Mutating a minibinder against Staphylococcus shikimate kinase

The target, shikimate kinase from Staphylococcus: MKSTIDTPLLFIGYMGAGKTTIGQALADKYQCSFIDLDEYIETVTQKSIPQIFEEEGETGFRQYEYLCLQQALKTYDMIATGGGILTHDETYQFIKDTQVKAIWVDAPIESLYERVKDDTHRPNANKKSFESLKHLYSKRISRYNEIAFIKISSATSLSETLNEIKIKLFANDQY

The starting binder: RRRRRDDEARFAAFIREFRKLRKAAKKLGLSSKSLYSLFRALLREFGLDDFRFSLSFLYSFDS

Backbone model:
Amino acid sequence: MKSTIDTPLLFIGYMGAGKTTIGQALADKYQCSFIDLDEYIETVTQKSIPQIFEEEGETGFRQYEYLCLQQALKTYDMIATGGGILTHDETYQFIKDTQVKAIWVDAPIESLYERVKDDTHRPNANKKSFESLKHLYSKRISRYNEIAFIKISSATSLSETLNEIKIKLFANDQY
Amino acid sequence: RRRRRDDEARFAAFIREFRKLRKAAKKLGLSSKSLYSLFRALLREFGLDDFRFSLSFLYSFDS
Repeated sequence: MKSTIDTPLLFIGYMGAGKTTIGQALADKYQCSFIDLDEYIETVTQKSIPQIFEEEGETGFRQYEYLCLQQALKTYDMIATGGGILTHDETYQFIKDTQVKAIWVDAPIESLYERVKDDTHRPNANKKSFESLKHLYSKRISRYNEIAFIKISSATSLSETLNEIKIKLFANDQY
Repeated sequence: RRRRRDDEARFAAFIREFRKLRKAAKKLGLSSKSLYSLFRALLREFGLDDFRFSLSFLYSFDS
């Protein structure tokens, strides 16, 4: 394709939205480099994310996330981020300061819940888990909306989603 | 891709030293001011002067 995409691009959004799948597919389509930031963190630390949380707490994890993001933005064209990345105020402010283009990958809250629900063992707890998920989502959505350059839906086919991204990116490329 | 590999290797080495420094600092009970200076010096050593790191991380050492 002749079209150029301004890079780097971030993919933001809640867990289960499909950021890595969509980000990898877009990168493949435009022959761009791609990294999942959580995988990058595990690579450079040589530890799993659960191990990092256990040994160094959320504060430690957010420090690695912040440092790895800064390196990834220099190294990769497209970066899928974790669902909680904007909850760290300094990372949030950094993304605002750099004005890096972020694509908010979203899906209806019910779809996100169904994707997470498959990992639960207690159907009755699912009602409480849904309300907890909904609450956490609403706490995070404000910053996704503020940071996002464009918002796209992952509720459609991958092909349709990639086309939506293309259309929205080039419609805004005039600046 | 060779430039990317060189940059990533340097960053990975920085993360290793960052982790060592964090463990040592916690063991020694260093102040947040001392920690800030040490982490800034480490960033400088690896050519990452433009990198920011979390101040809330430093205060977790004081409490």

All structures and binding effects described here are computed, and none has been measured.

Does the binder's D7H/F11K variant bind more tightly than the starting design, our first baseline? No, it is predicted to bind far less tightly. Both positions lie in helix 1. D7 only grazes target Q71, but F11 nestles among target Y40, V44, L67, C68 and Q71. The variant cannot be placed reliably, plausibly because lysine brings a charge into this largely nonpolar pocket.

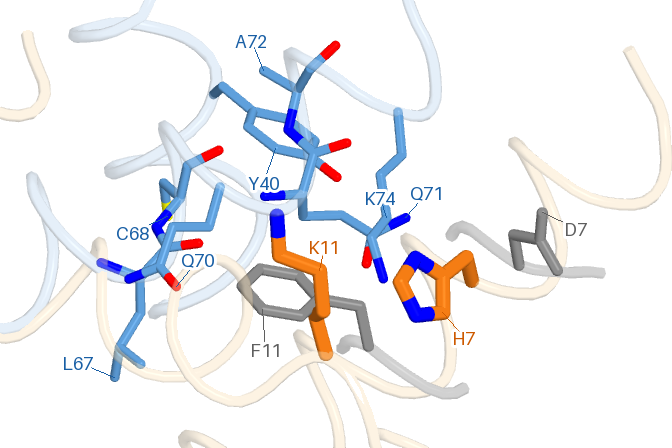
F11K and D7H overlaid on the baseline pose near target Y40, L67, C68 and Q71, with old side chains gray, new ones orange and target residues blue. Dashes in these pictures mark polar contacts in a single prediction; the text counts only contacts that most of the models share.

Does R19S/F51E give better affinity than the baseline has? No, predicted affinity is much poorer. In helix 1, serine trades R19's hydrogen bond to the target's T45 backbone for bonds to its K47 and Y64. The loop residue F51 rests against target Q70, Q71 and K74, whereas glutamate finds no lasting partner, and the binder shifts. Losing the ring is a likely cost.

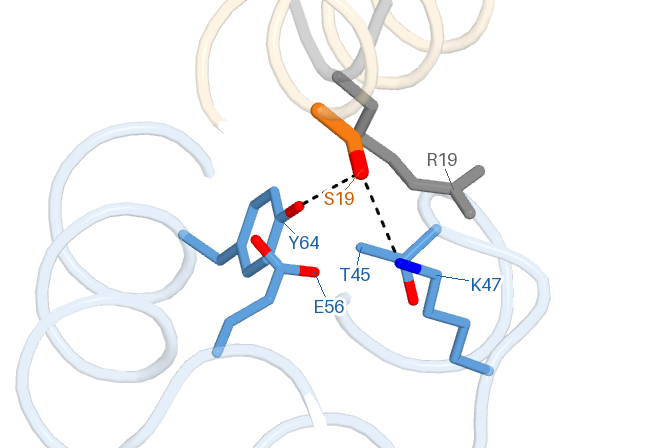
R19S beside target T45, K47, E56 and Y64.

What verdict would you give R4I/E8Y? Neutral; predicted binding is about flat, so the baseline stays. Isoleucine keeps R4's contact with target T75 and Y76 but cannot hydrogen-bond to target S33. Tyrosine leaves E8's partners, T75 and Y76, for target Y40, T43 and V44. The start of helix 1 seems adaptable, though a gain and a loss could be cancelling.

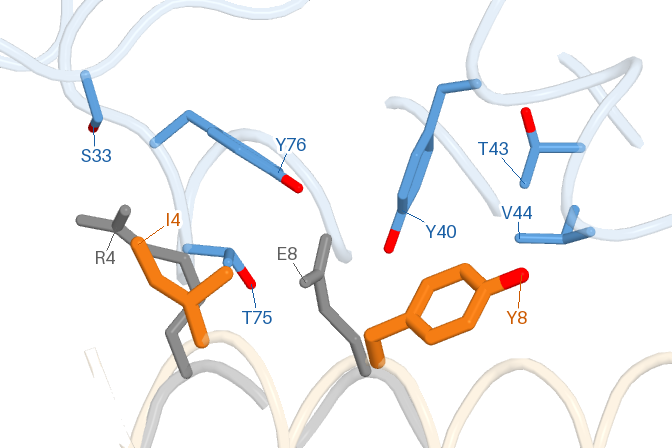
E8Y and R4I among target S33, Y40, T43, V44, T75 and Y76.

Is D7K/I15Q likely to hurt the interaction? Yes, it is expected to hurt badly. While D7 is peripheral, I15, in helix 1, fills the space between target V44, T45, Y64 and L67. No trustworthy complex emerges, and a polar amide in that greasy space is the likelier cause.

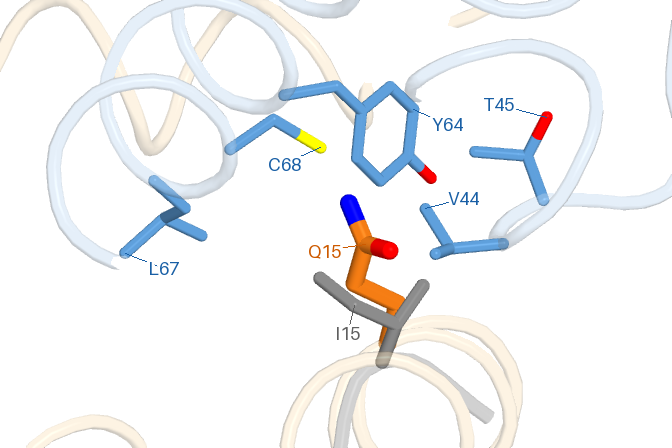
I15Q overlaid on the baseline pose among target V44, T45, Y64, L67 and C68.

Does E8N/F11L bind more tightly than the baseline? No, less tightly in the prediction. Asparagine hydrogen-bonds to target Y40 and Y76. Leucine stays in F11's pocket but misses target L67, as the binder's F14 and I15 now do too. Being hydrophobic may not suffice at position 11 if the shape leaves L67 uncovered.

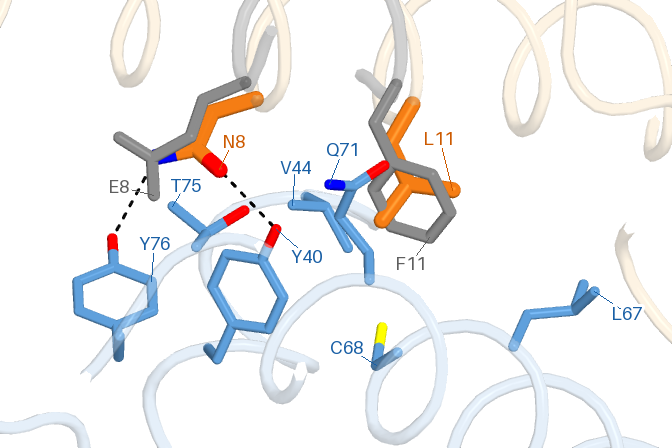
F11L and E8N near target Y40, V44, L67, Q71 and Y76.

Does F11Y/D50G improve affinity? No, computed affinity is far poorer, and the binding mode is uncertain. Tyrosine adds a hydroxyl to the ring in the nonpolar pocket, while glycine removes the salt bridge from the binder's loop residue D50 to target K74. Either could be responsible.

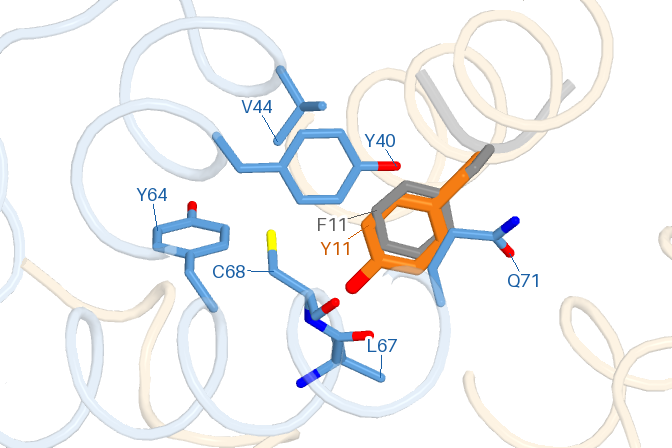
F11Y overlaid on the baseline pose among target Y40, V44, Y64, L67, C68 and Q71.

How would you judge R1H/E8R? Unfavourable; modelled binding goes down. The terminal R1 merely brushes target S33, and histidine makes no persistent contact. Arginine at position 8 keeps E8's contact with target T75 and its hydrogen bond to Y76. These small differences do not explain the drop.

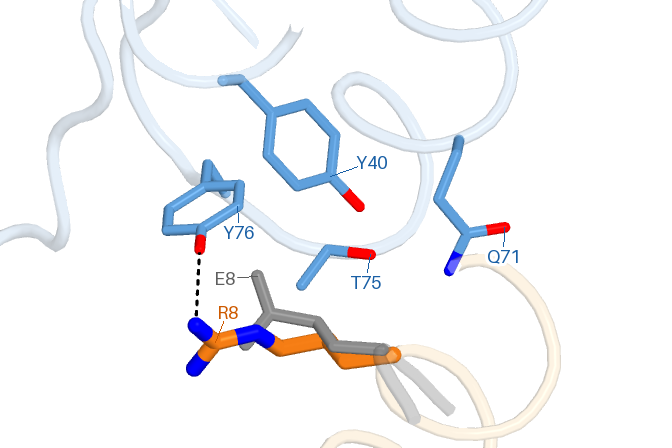
E8R near target Y40, Q71, T75 and Y76.

Would F51H/S56Y harm the interaction? Yes, the predicted harm is severe, with no dependable placement of the binder. Histidine puts a smaller, more polar ring where F51 meets target Q70, Q71 and K74. In helix 3, bulky tyrosine replaces a serine that hydrogen-bonds to target E90. Both could disturb the fit.

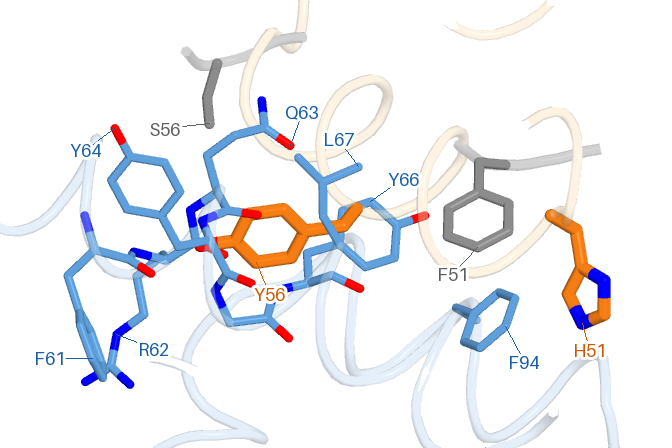
F51H and S56Y overlaid on the baseline pose near target Q63, Y66, L67 and F94.

Is F14M/R52A a tighter binder than the baseline? No, it is predicted to be weaker. Methionine in helix 1 loses F14's touch on target L67. In the loop, alanine keeps R52's contact with target Y66 and its backbone hydrogen bond to Q70, but gives up target F94 and the salt bridge to D97. The surviving backbone bond, which needs no long side chain, may limit the damage.

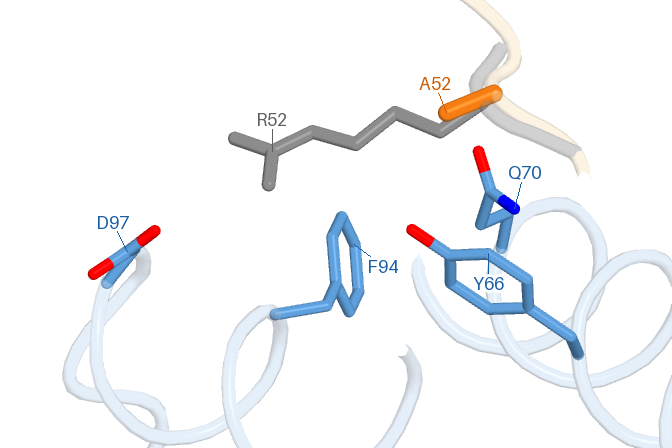
R52A beside target Y66, Q70, F94 and D97.

Does R19K/S54H raise affinity? No, predicted affinity falls sharply. Lysine behaves much like R19, bonding to the target's T45 backbone and sitting near its like-charged K47. The loop residue S54 hydrogen-bonds to target H88 and E90 and, through its backbone, to Q63. Histidine merely leans on E90, and the binder's L55 loses its backbone bond to E90, suggesting that this polar network needs a small residue.

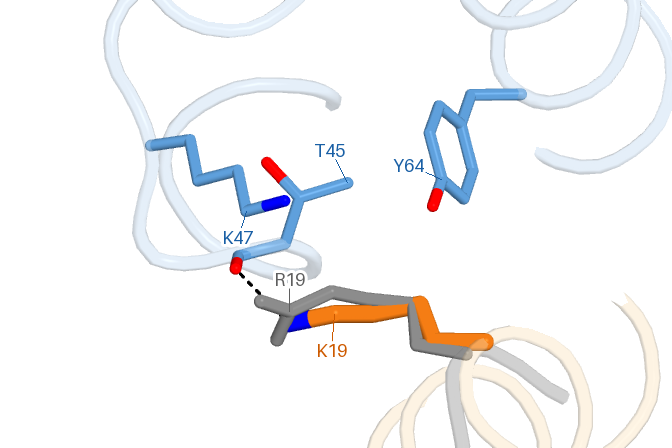
R19K beside target T45, K47 and Y64.

What is the verdict on F14M/F51T? Strongly unfavourable; computed binding drops, and no convincing complex forms. F14's ring over target L67 and F51's along target Q70, Q71 and K74 both disappear. F14M was less damaging alongside R52A, which points toward short threonine failing to cover F51's surface.

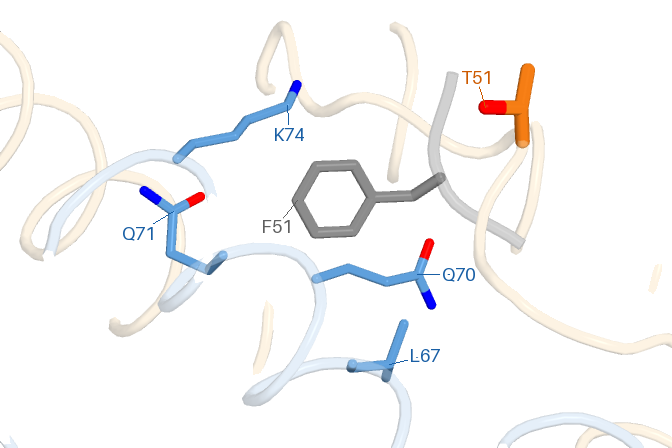
F51T overlaid on the baseline pose near target L67, Q70, Q71 and K74.

Should F11Y/L55Q be expected to hurt? Yes, greatly, and the model cannot settle on a binding position. L55, in helix 3, bonds to target E90 through its backbone, which glutamine could in principle also do. F11Y has now fared badly with different partners, so a hydroxyl in the pocket by target V44 and C68 is the stronger suspect.

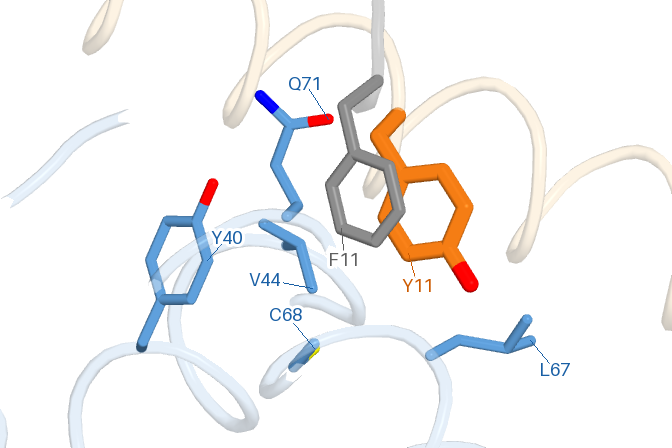
F11Y overlaid on the baseline pose among target Y40, V44, L67, C68 and Q71.

Does F14L/F51Y hold the target more tightly? No, far less tightly by prediction. Leucine loses F14's contact with target L67. Tyrosine keeps F51's partners, reaches L67 and hydrogen-bonds to target Q71, while the binder's R22 loses its packing against target E56. The contacts do not account for so large a fall.

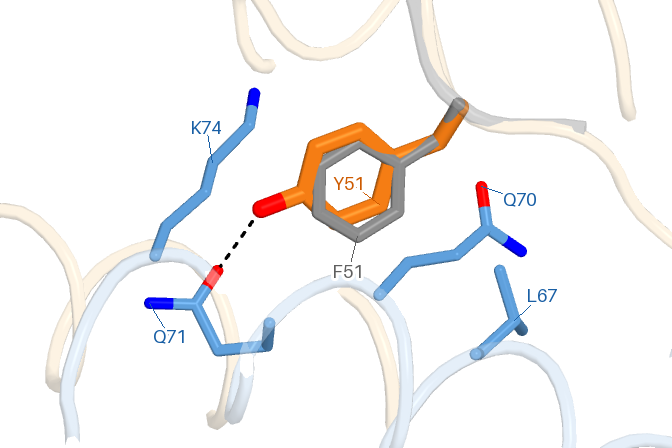
F51Y beside target L67, Q70, Q71 and K74.

Does F11M/F18Y give better affinity? Yes, predicted affinity is better, and this variant becomes the baseline. Methionine retains target V44, L67, C68 and Q71, though not Y40. Further along helix 1, tyrosine keeps F18's contact with target Y64 but leaves Q63. The binder's D7 now hydrogen-bonds to target T75, while E8 lets go of T75 and Y76. Flexible, nonpolar methionine may mould to the pocket and still reach L67, which leucine missed, but neither mutation can be credited alone.

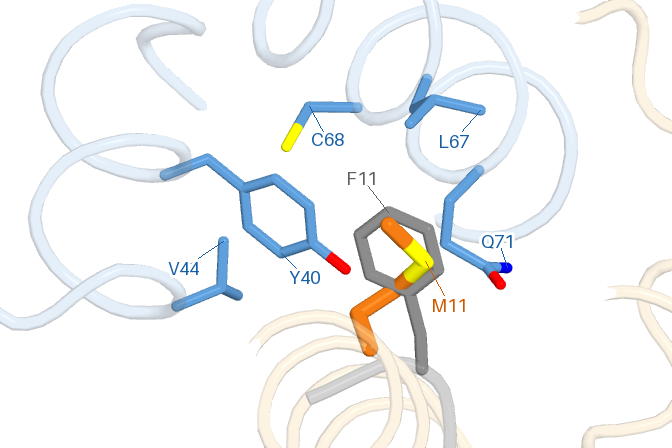
F11M among target Y40, V44, L67, C68 and Q71.

What verdict does Y18I/L43F earn against this new baseline? Very unfavourable; predicted binding goes down and the pose is unresolved. Isoleucine removes the ring lying against target Y64. L43, in helix 2, scarcely reaches target L67, so a larger residue there might crowd either the interface or the binder's own fold.

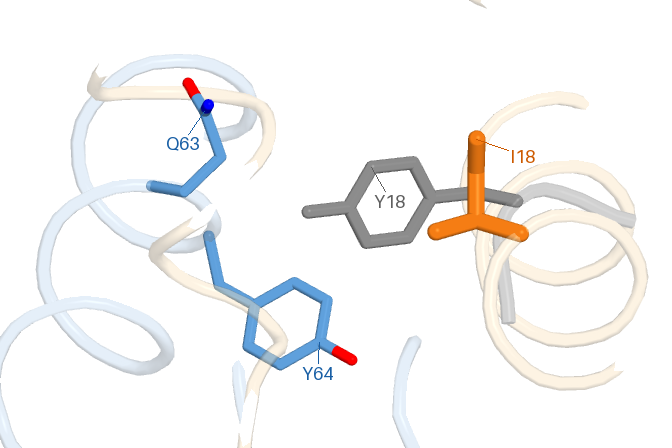
Y18I overlaid on the baseline pose beside target Q63 and Y64.

Is R19N/R52D likely to damage the interaction? Yes, heavily in the model, which yields no credible pose. In this baseline R19 bonds to target T45 and Y64 and forms a salt bridge with E56, which short, neutral asparagine cannot make. R52D turns the salt bridge with target D97 into a probable repulsion, which may be why it fares worse than the variant with alanine there.

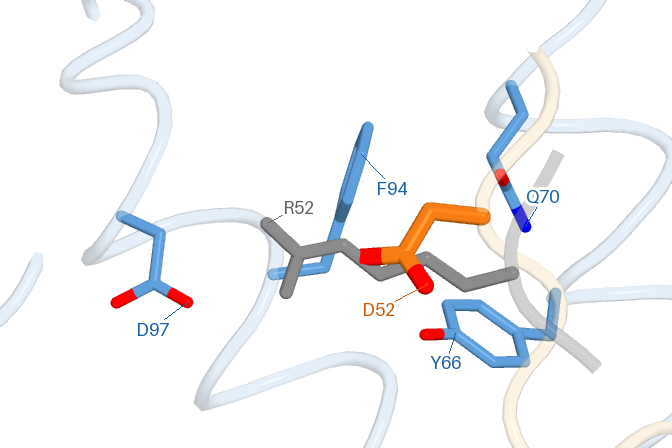
R52D overlaid on the baseline pose near target Y66, Q70, F94 and D97.

Does E8M/R19M bind more tightly than the baseline? Yes, it is predicted to bind more tightly, and both mutations are kept. M8 lies against target Y40 and T43, as E8 does in the baseline, but without a charge. M19 gives up arginine's polar bonds, rests on target T45 and Y64, and removes a positive charge near target K47. Meanwhile the binder's M11 reaches target Y40, and its Y18 meets target L67 and hydrogen-bonds to Q63. More nonpolar burial and less repulsion could together explain the gain.

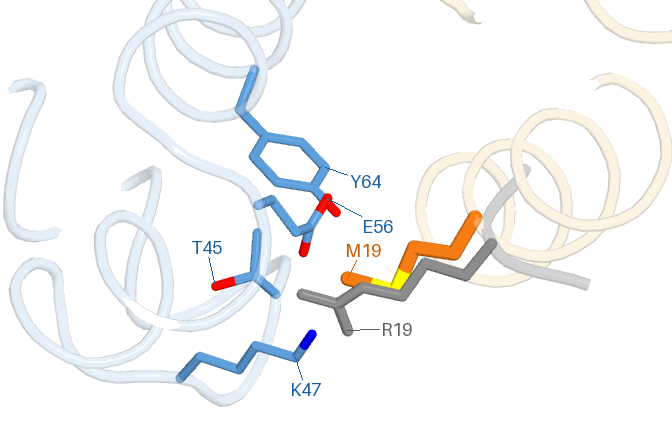
R19M beside target T45, K47, E56 and Y64.

The best design overall carries E8M, F11M, F18Y and R19M, and is predicted to bind better than the start: RRRRRDDMARMAAFIREYMKLRKAAKKLGLSSKSLYSLFRALLREFGLDDFRFSLSFLYSFDS

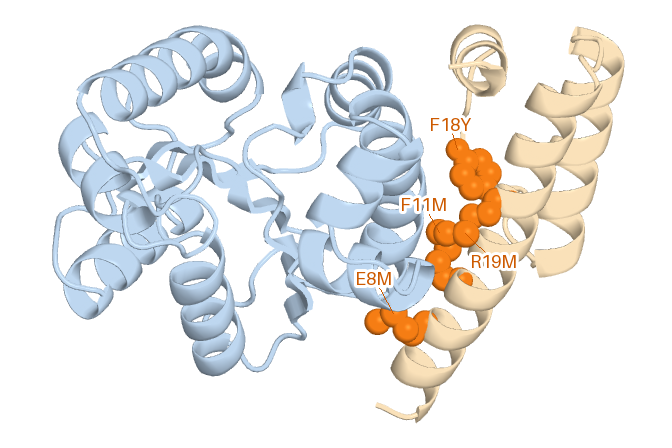
The final complex, with the target pale blue, the binder pale orange and side chains that differ from the start as orange spheres.

The predictions favor a largely nonpolar face on helix 1, covering target Y40, V44, T45, Y64, L67 and C68. On the binder, that means methionine or phenylalanine at 11, isoleucine at 15, rings at 14 and 18, and long, uncharged side chains at 8 and 19. In the loop, they favor F51 along target Q70 and Q71, R52 by target F94 and D97, and a small hydrogen-bonding residue at 54 for target E90. Salt bridges from the binder's R22 and D50 to target E56 and K74 also remain in the best design. Mutations always came in pairs, so each preference is an inference, but the predictions argue against charge or a hydroxyl at 11, polarity at 15, an acid at 52, bulk at 54, and replacing F51, even with tyrosine.